Holo-[acyl-carrier-protein] synthase as a nanobody target

The target is holo-[acyl-carrier-protein] synthase from bacteria, in the chain shown here: MLGIDMVNVERIELAIKRRERFLYRVFSPEEIEEVKNRKKFYEALAGKFACKEAVIKALGGGLSPKDISVMHREDGSPYIILSDRARKKFESFMVNSIVVSISHDGGFAIAVAMLEKEVI
The starting nanobody, with residues numbered sequentially along the chain: EVQLVESGGGLVQAGGSLRLSCVASGILLDDDFMAWYRQPPGNERDWVATIFLDSPTYADSVKGRFTVSRDNAKNTLYLQMNSLEPEDTATYYCWDDLDEIWGQGTLVTVSS
The structures here are computed, not measured, and so is every effect on binding: each is a judgment drawn from how a structure prediction model rated the interface.

Trial 1 makes one change in CDR2, S to M at position 55. After S to M at position 55, the binder is predicted to bind more loosely. The binder's S55 is a small polar residue lying near the target's D5, with only a slight contact. The model does not settle on a placement for M55, so no new contact can be read. A likely reason is that a long nonpolar side chain gains little beside a charged aspartate. The working design keeps S55.

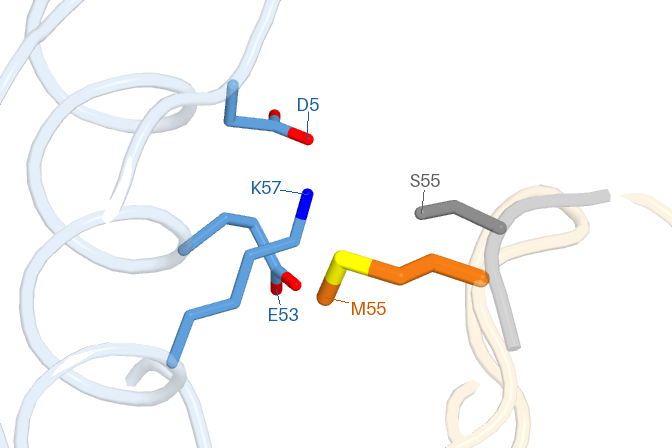
S to M at position 55, with the old side chain in gray, the new one in orange and the target's D5, E53 and K57 in blue. Here and below, any dashes link polar atoms that lie close in one sampled model; some don't hold up in repeat predictions, and the text doesn't count them.

Trial 2 moves one residue back along the same loop. D to E at position 54 — predicted effect: neutral for binding. In the working design, the binder's D54 forms a salt bridge with the target's R11, on a helix. E54 carries the same charge on a longer side chain, yet the model shows it making only slight contact with R11. Losing that salt bridge would suggest a penalty, and the contacts do not explain why none appears. With no gain to carry forward, D54 stays.

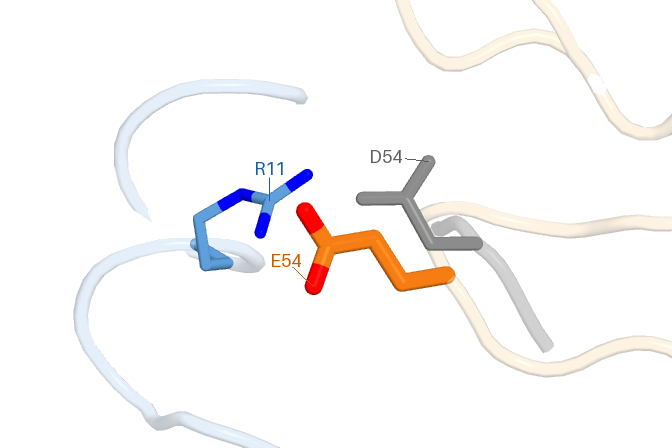
D to E at position 54, beside the target's R11.

Trial 3 returns to position 55 with a branched side chain. Scoring S to I at position 55 suggests poorer binding to the target. S55 again starts with its slight contact to the target's D5, and I55, like M55, has no placement the model is sure of. Isoleucine is also nonpolar and cannot hydrogen-bond through its side chain, which probably suits this polar neighborhood badly. S55 remains in the working design.

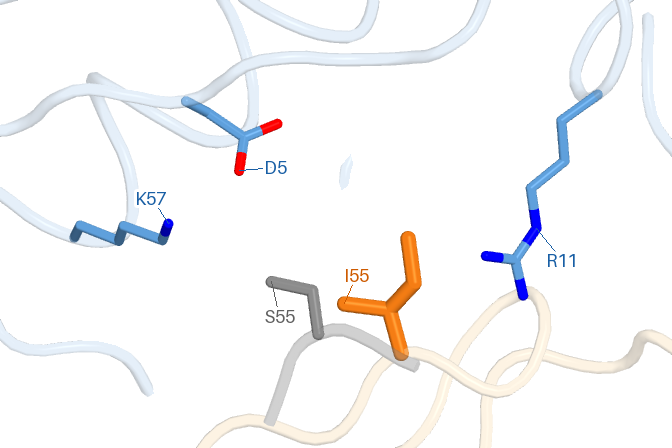
S to I at position 55, with the target's D5, R11 and K57.

Trial 4 turns to CDR3 and reverses a charge, E to K at position 100. The predicted affinity of the E to K variant at position 100, set against the working design, comes out far ahead. This is surprising from the local contacts. The binder's E100 packs against the target's R25 and forms a salt bridge with it, while K100 has only a slight contact with the target's S64. Elsewhere, the binder's F33 gains packing on F22 and V26, and F52 gains E53 but loses F22 and F49. D97 also loses a hydrogen bond from its backbone to R25. This mixed exchange does not account for so large a predicted gain. K100 joins the working design.

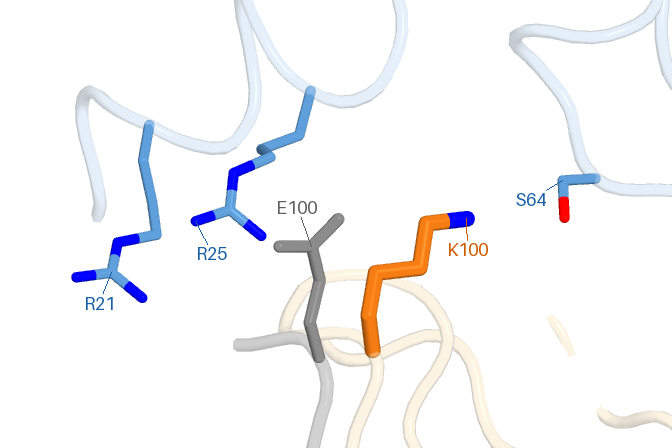
E to K at position 100, with the target's R21, R25 and S64.

Trial 5 makes four changes at once: F to L at position 33, D to E at position 54, S to V at position 55 and D to N at position 97. After these four changes, the binder is predicted to bind far more loosely. Before them, the binder's F33 packs on the target's F22, V26, F49 and P65, D54 bridges to R11, S55 hydrogen-bonds to D5, and D97 hydrogen-bonds to S64. None of the four replacements has a confident placement. One plausible contribution is that valine cannot replace the serine's hydrogen bond, but the loss cannot be assigned to any single change. All four are dropped.

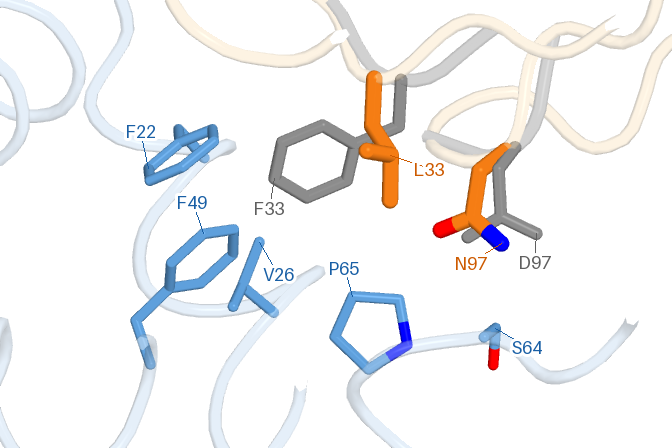
F to L at position 33 and D to N at position 97, with the target's F22, V26, F49, S64 and P65.

Trial 6 makes a single CDR3 change, L to F at position 98. L to F at position 98 — predicted effect: favorable for binding. The binder's L98 packs on the target's F22, while its backbone hydrogen-bonds to R25. F98 keeps both and adds packing on R21, R25 and V26. The larger aromatic ring probably covers more of this mixed greasy and arginine-rich surface. Nearby, F33 loses its packing on F22, V26 and F49, while D32 gains a salt bridge with R21. F98 is carried forward.

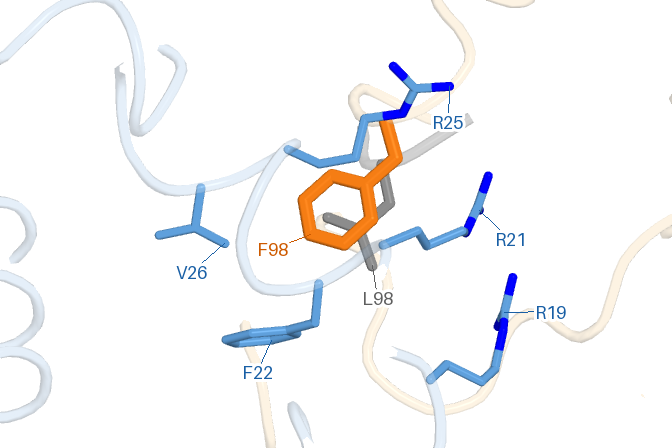
L to F at position 98, with the target's R19, R21, F22, R25 and V26.

Trial 7 combines I to F at position 27, D to E at position 31, F to L at position 98 and D to N at position 99. Scoring this set suggests far poorer binding to the target. The binder's I27 has no steady target contact beforehand. D31, in CDR1, bridges to the target's R11 and R18 and packs on A15 and F22; F98 has the contacts just described; D99 bridges to R21 and R25. None of the new side chains is placed with confidence. Going back to leucine at position 98 gives up the larger ring, which may contribute, but the other three changes cannot be separated from it. The working design is unchanged.

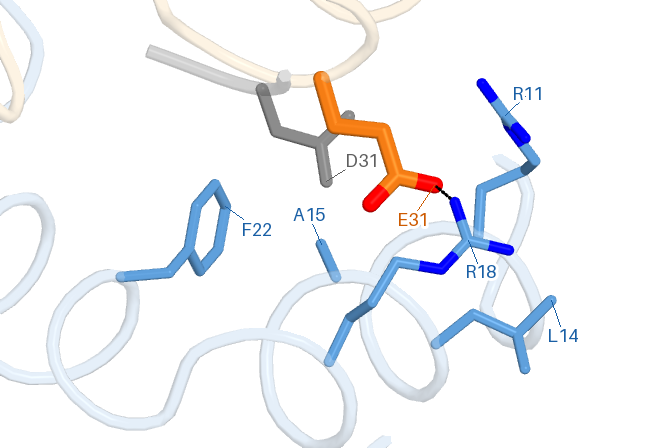
D to E at position 31, with the target's R11, L14, A15, R18 and F22.

Trial 8 combines L to A at position 28, D to N at position 32, S to E at position 55 and F to L at position 98. The predicted affinity of this variant, set against the working design, comes out far behind. A28 keeps the backbone hydrogen bond that L28 makes to the target's R19. N32, however, has only slight contact with R19, where D32 bridges to R19 and R21. E55 gains a salt bridge with K57 but sits near D5, which is also negative. L98 keeps only its backbone hydrogen bond to R25. Removing the negative charge at position 32 plausibly weakens the hold on the arginines, though the four effects remain tangled. None is kept.

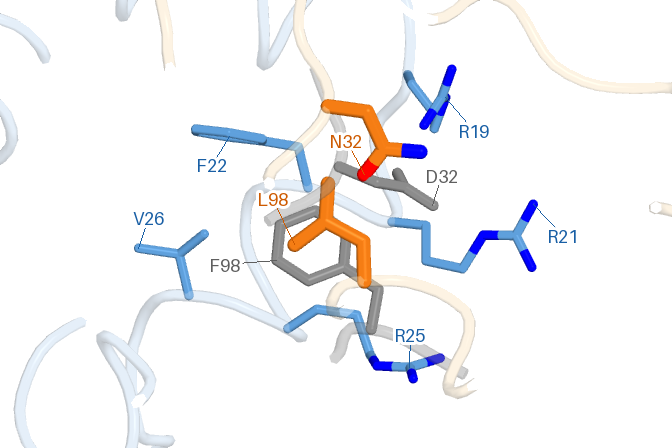
F to L at position 98 and D to N at position 32, with the target's R19, R21, F22, R25 and V26.

Trial 9 makes one CDR1 change, I to E at position 27. After I to E at position 27, the binder is predicted to bind more loosely. Neither side chain has a steady contact with the target, so any effect must be indirect. In the new model, the binder's D30, D31 and D32 lose salt bridges with the target's R18, R11 and R21 respectively. L29 gains packing on R18 and R19, and the backbone of D31 gains a hydrogen bond to R19. Adding another negative charge near three aspartates may disturb the loop. I27 stays.

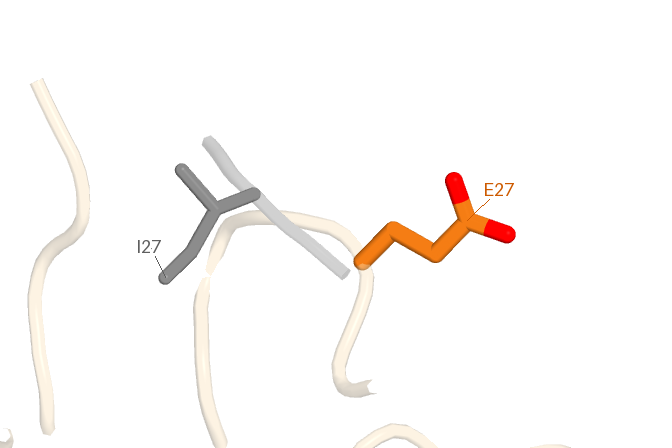
I to E at position 27, with the old binder laid onto the new pose and no target residue close enough to be drawn.

Trial 10 combines L to Y at position 28, L to Y at position 29, D to S at position 31 and F to R at position 98. This set — predicted effect: strongly unfavorable for binding. The binder's L28 and L29 begin with a backbone hydrogen bond and a slight contact, respectively, to the target's R19. D31 and F98 have much more to lose: salt bridges to R11 and R18 from one, broad packing around F22 and R25 from the other. No replacement is confidently placed. Arginine at position 98 would bring positive charge toward R21 and R25, a likely source of repulsion, but the trial does not isolate it. The working design stands.

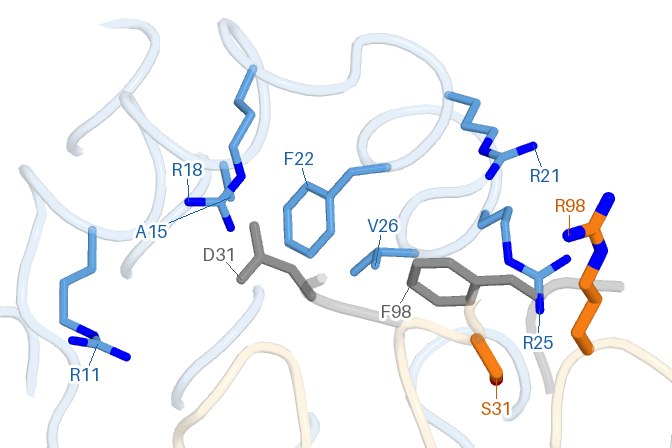
F to R at position 98 and D to S at position 31, with the target's R11, A15, R18, R21, F22, R25 and V26.

Trial 11 tests position 98 alone, F to W. Scoring F to W at position 98 suggests far poorer binding to the target. W98 still packs on the target's F22 and R25 and keeps its backbone hydrogen bond to R25, but loses R21 and V26. Elsewhere, the binder's D31 loses its salt bridge with R11, and D97 loses its hydrogen bond to S64. The bulkier double ring is probably too large for this spot and disturbs its surroundings. F98 remains.

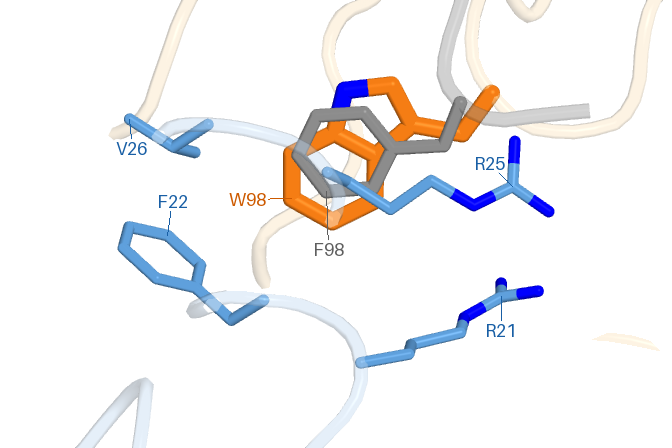
F to W at position 98, with the target's R21, F22, R25 and V26.

Trial 12 tests the same position with an aliphatic side chain, F to I. The predicted affinity of the F to I variant at position 98, set against the working design, comes out behind. I98 packs on the target's R19, F22 and R25 and keeps the backbone hydrogen bond, but gives up R21 and V26. D30 and D32 in the binder also lose salt bridges, with R18 and R21, while D99 gains one with R19. Isoleucine is smaller than phenylalanine and has no aromatic face, so it probably fills the site less well. F98 stays again.

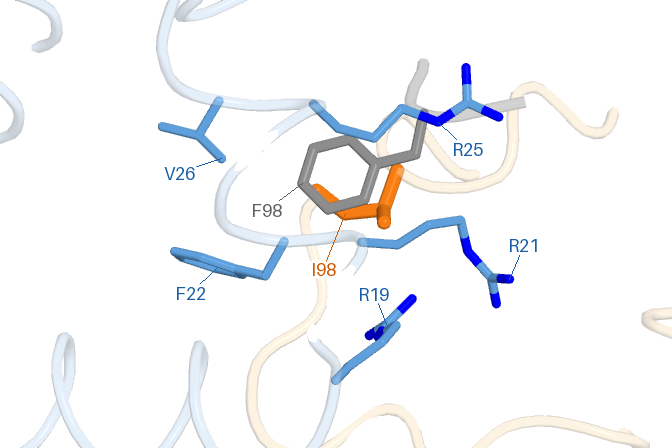
F to I at position 98, with the target's R19, R21, F22, R25 and V26.

Trial 13 combines D to E at position 30, D to A at position 32, F to S at position 33 and P to K at position 56. After these four changes, the binder is predicted to bind tighter. The direct contacts look thinner: E30 swaps a salt bridge with the target's R18 for a backbone hydrogen bond to R11, A32 has no steady contact, S33 only brushes P65, and K56 lies lightly against K57. Meanwhile the binder's S55 gains a hydrogen bond to E53. That may help, but the contacts do not clearly explain the gain, and no single change earns the credit. All four enter the working design.

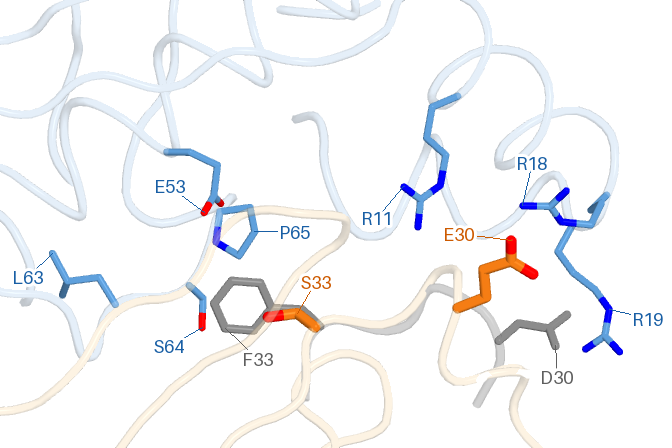
D to E at position 30 and F to S at position 33, with the target's R11, R18, R19, E53, L63, S64 and P65.

Trial 14 makes one CDR3 change, D to H at position 97. D to H at position 97 — predicted effect: strongly unfavorable for binding. The binder's D97 both packs on the target's S64 and hydrogen-bonds to it; H97 keeps the packing but loses the hydrogen bond. D31 and L53 also lose packing on F22. Histidine is bulkier and lacks aspartate's negative charge, which probably makes it a poor substitute here. D97 is retained.

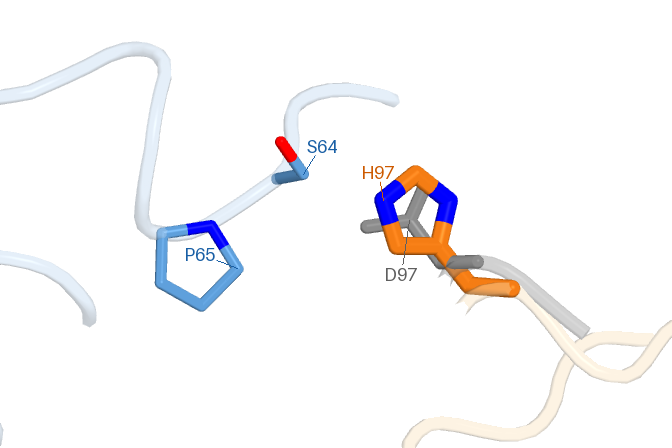
D to H at position 97, with the target's S64 and P65.

Trial 15 combines L to D at position 28, F to L at position 52, T to D at position 57 and D to N at position 99. Scoring this set suggests better binding to the target. D28 gains salt bridges with the target's R18 and R19, where L28 had only a slight contact with R18. L52 keeps packing on F22 and F49 but loses V26 and P65. D57 still packs on K57, and N99 hydrogen-bonds to R25 in place of D99's salt bridges with R21 and R25. The new negative charge at position 28 is a plausible contributor, though the trial cannot single it out. All four changes are carried forward.

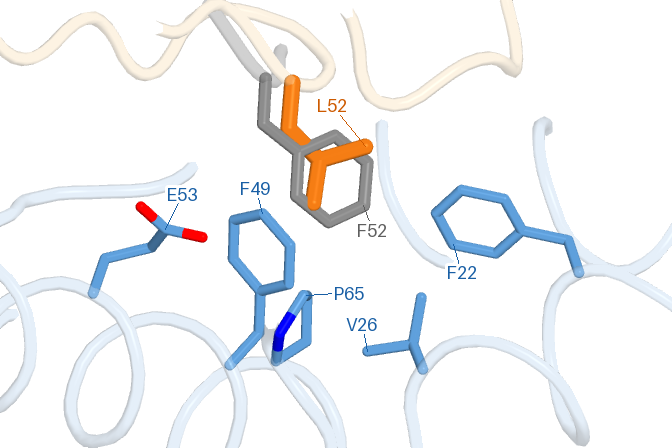
F to L at position 52, with the target's F22, V26, F49, E53 and P65.

Trial 16 combines E to G at position 30, L to F at position 52, D to I at position 54 and D to E at position 57. The predicted affinity of this variant, set against the working design, comes out far behind. Beforehand, the binder's E30 lightly contacts the target's R11 and R18, L52 packs on F22 and F49, D54 bridges to R11, and D57 packs on K57. None of the replacements is confidently placed. Isoleucine cannot form the salt bridge that D54 makes, a likely part of the loss, but the changes were not tested apart. The working design from trial 15 is therefore the overall best, predicted to bind far better than the start.

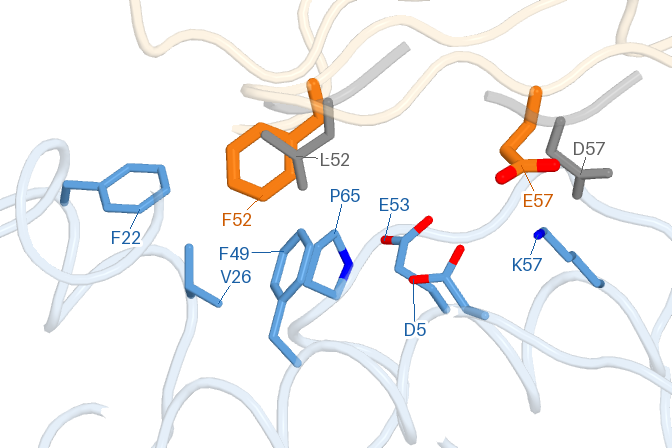
L to F at position 52 and D to E at position 57, with the target's D5, F22, V26, F49, E53, K57 and P65.

The best design of the run: EVQLVESGGGLVQAGGSLRLSCVASGIDLEDASMAWYRQPPGNERDWVATILLDSKDYADSVKGRFTVSRDNAKNTLYLQMNSLEPEDTATYYCWDDFNKIWGQGTLVTVSS

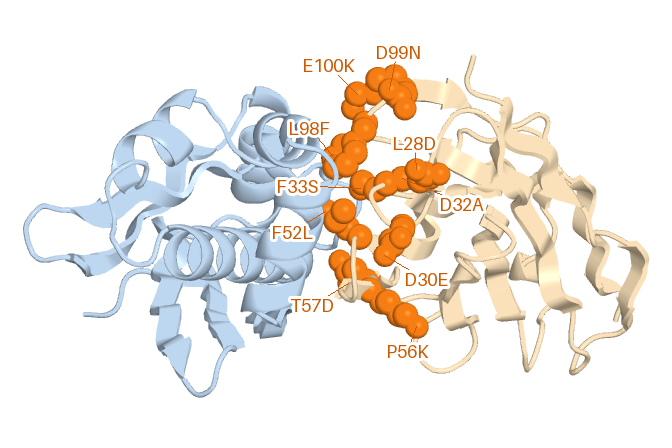
The whole final complex, with the target in pale blue, the binder in pale orange and the side chains that differ from the start as orange spheres.

What this target wants, as far as the predictions go, is a greasy patch filled to the right size and ringed by well-placed acids. The clearest lesson is at binder position 98, which meets the target's F22, R25 and V26. The predictions favor phenylalanine there: leucine, isoleucine and tryptophan each compare poorly in single-change tests. Arginine appears only in a failed combination. In CDR2, L52 and L53 pack on F22 and F49, and leucine at position 52 comes through in a favorable group.

Around the arginines, the predictions favor aspartate at position 28 for R18 and R19, at position 31 for R18, and at position 54 for R11. Support for the first two comes only from combined changes. At position 54, glutamate alone scores about even in the starting design, so the exact acid may matter less. More negative charge is not always better: glutamate at position 27 is unfavorable, and alanine at position 32 and asparagine at position 99 both belong to favorable groups.

Position 55 is best left as a small polar serine, close to D5 and E53. Methionine and isoleucine each score worse alone, and valine and glutamate appear only in failed groups. Position 97 favors aspartate, which hydrogen-bonds to S64; histidine alone is strongly unfavorable. Lysine at position 100 is strongly favored over glutamate, though its contacts do not say why. The main things to avoid are nonpolar side chains at position 55, an oversized or undersized one at position 98, and the loss of aspartate at position 97.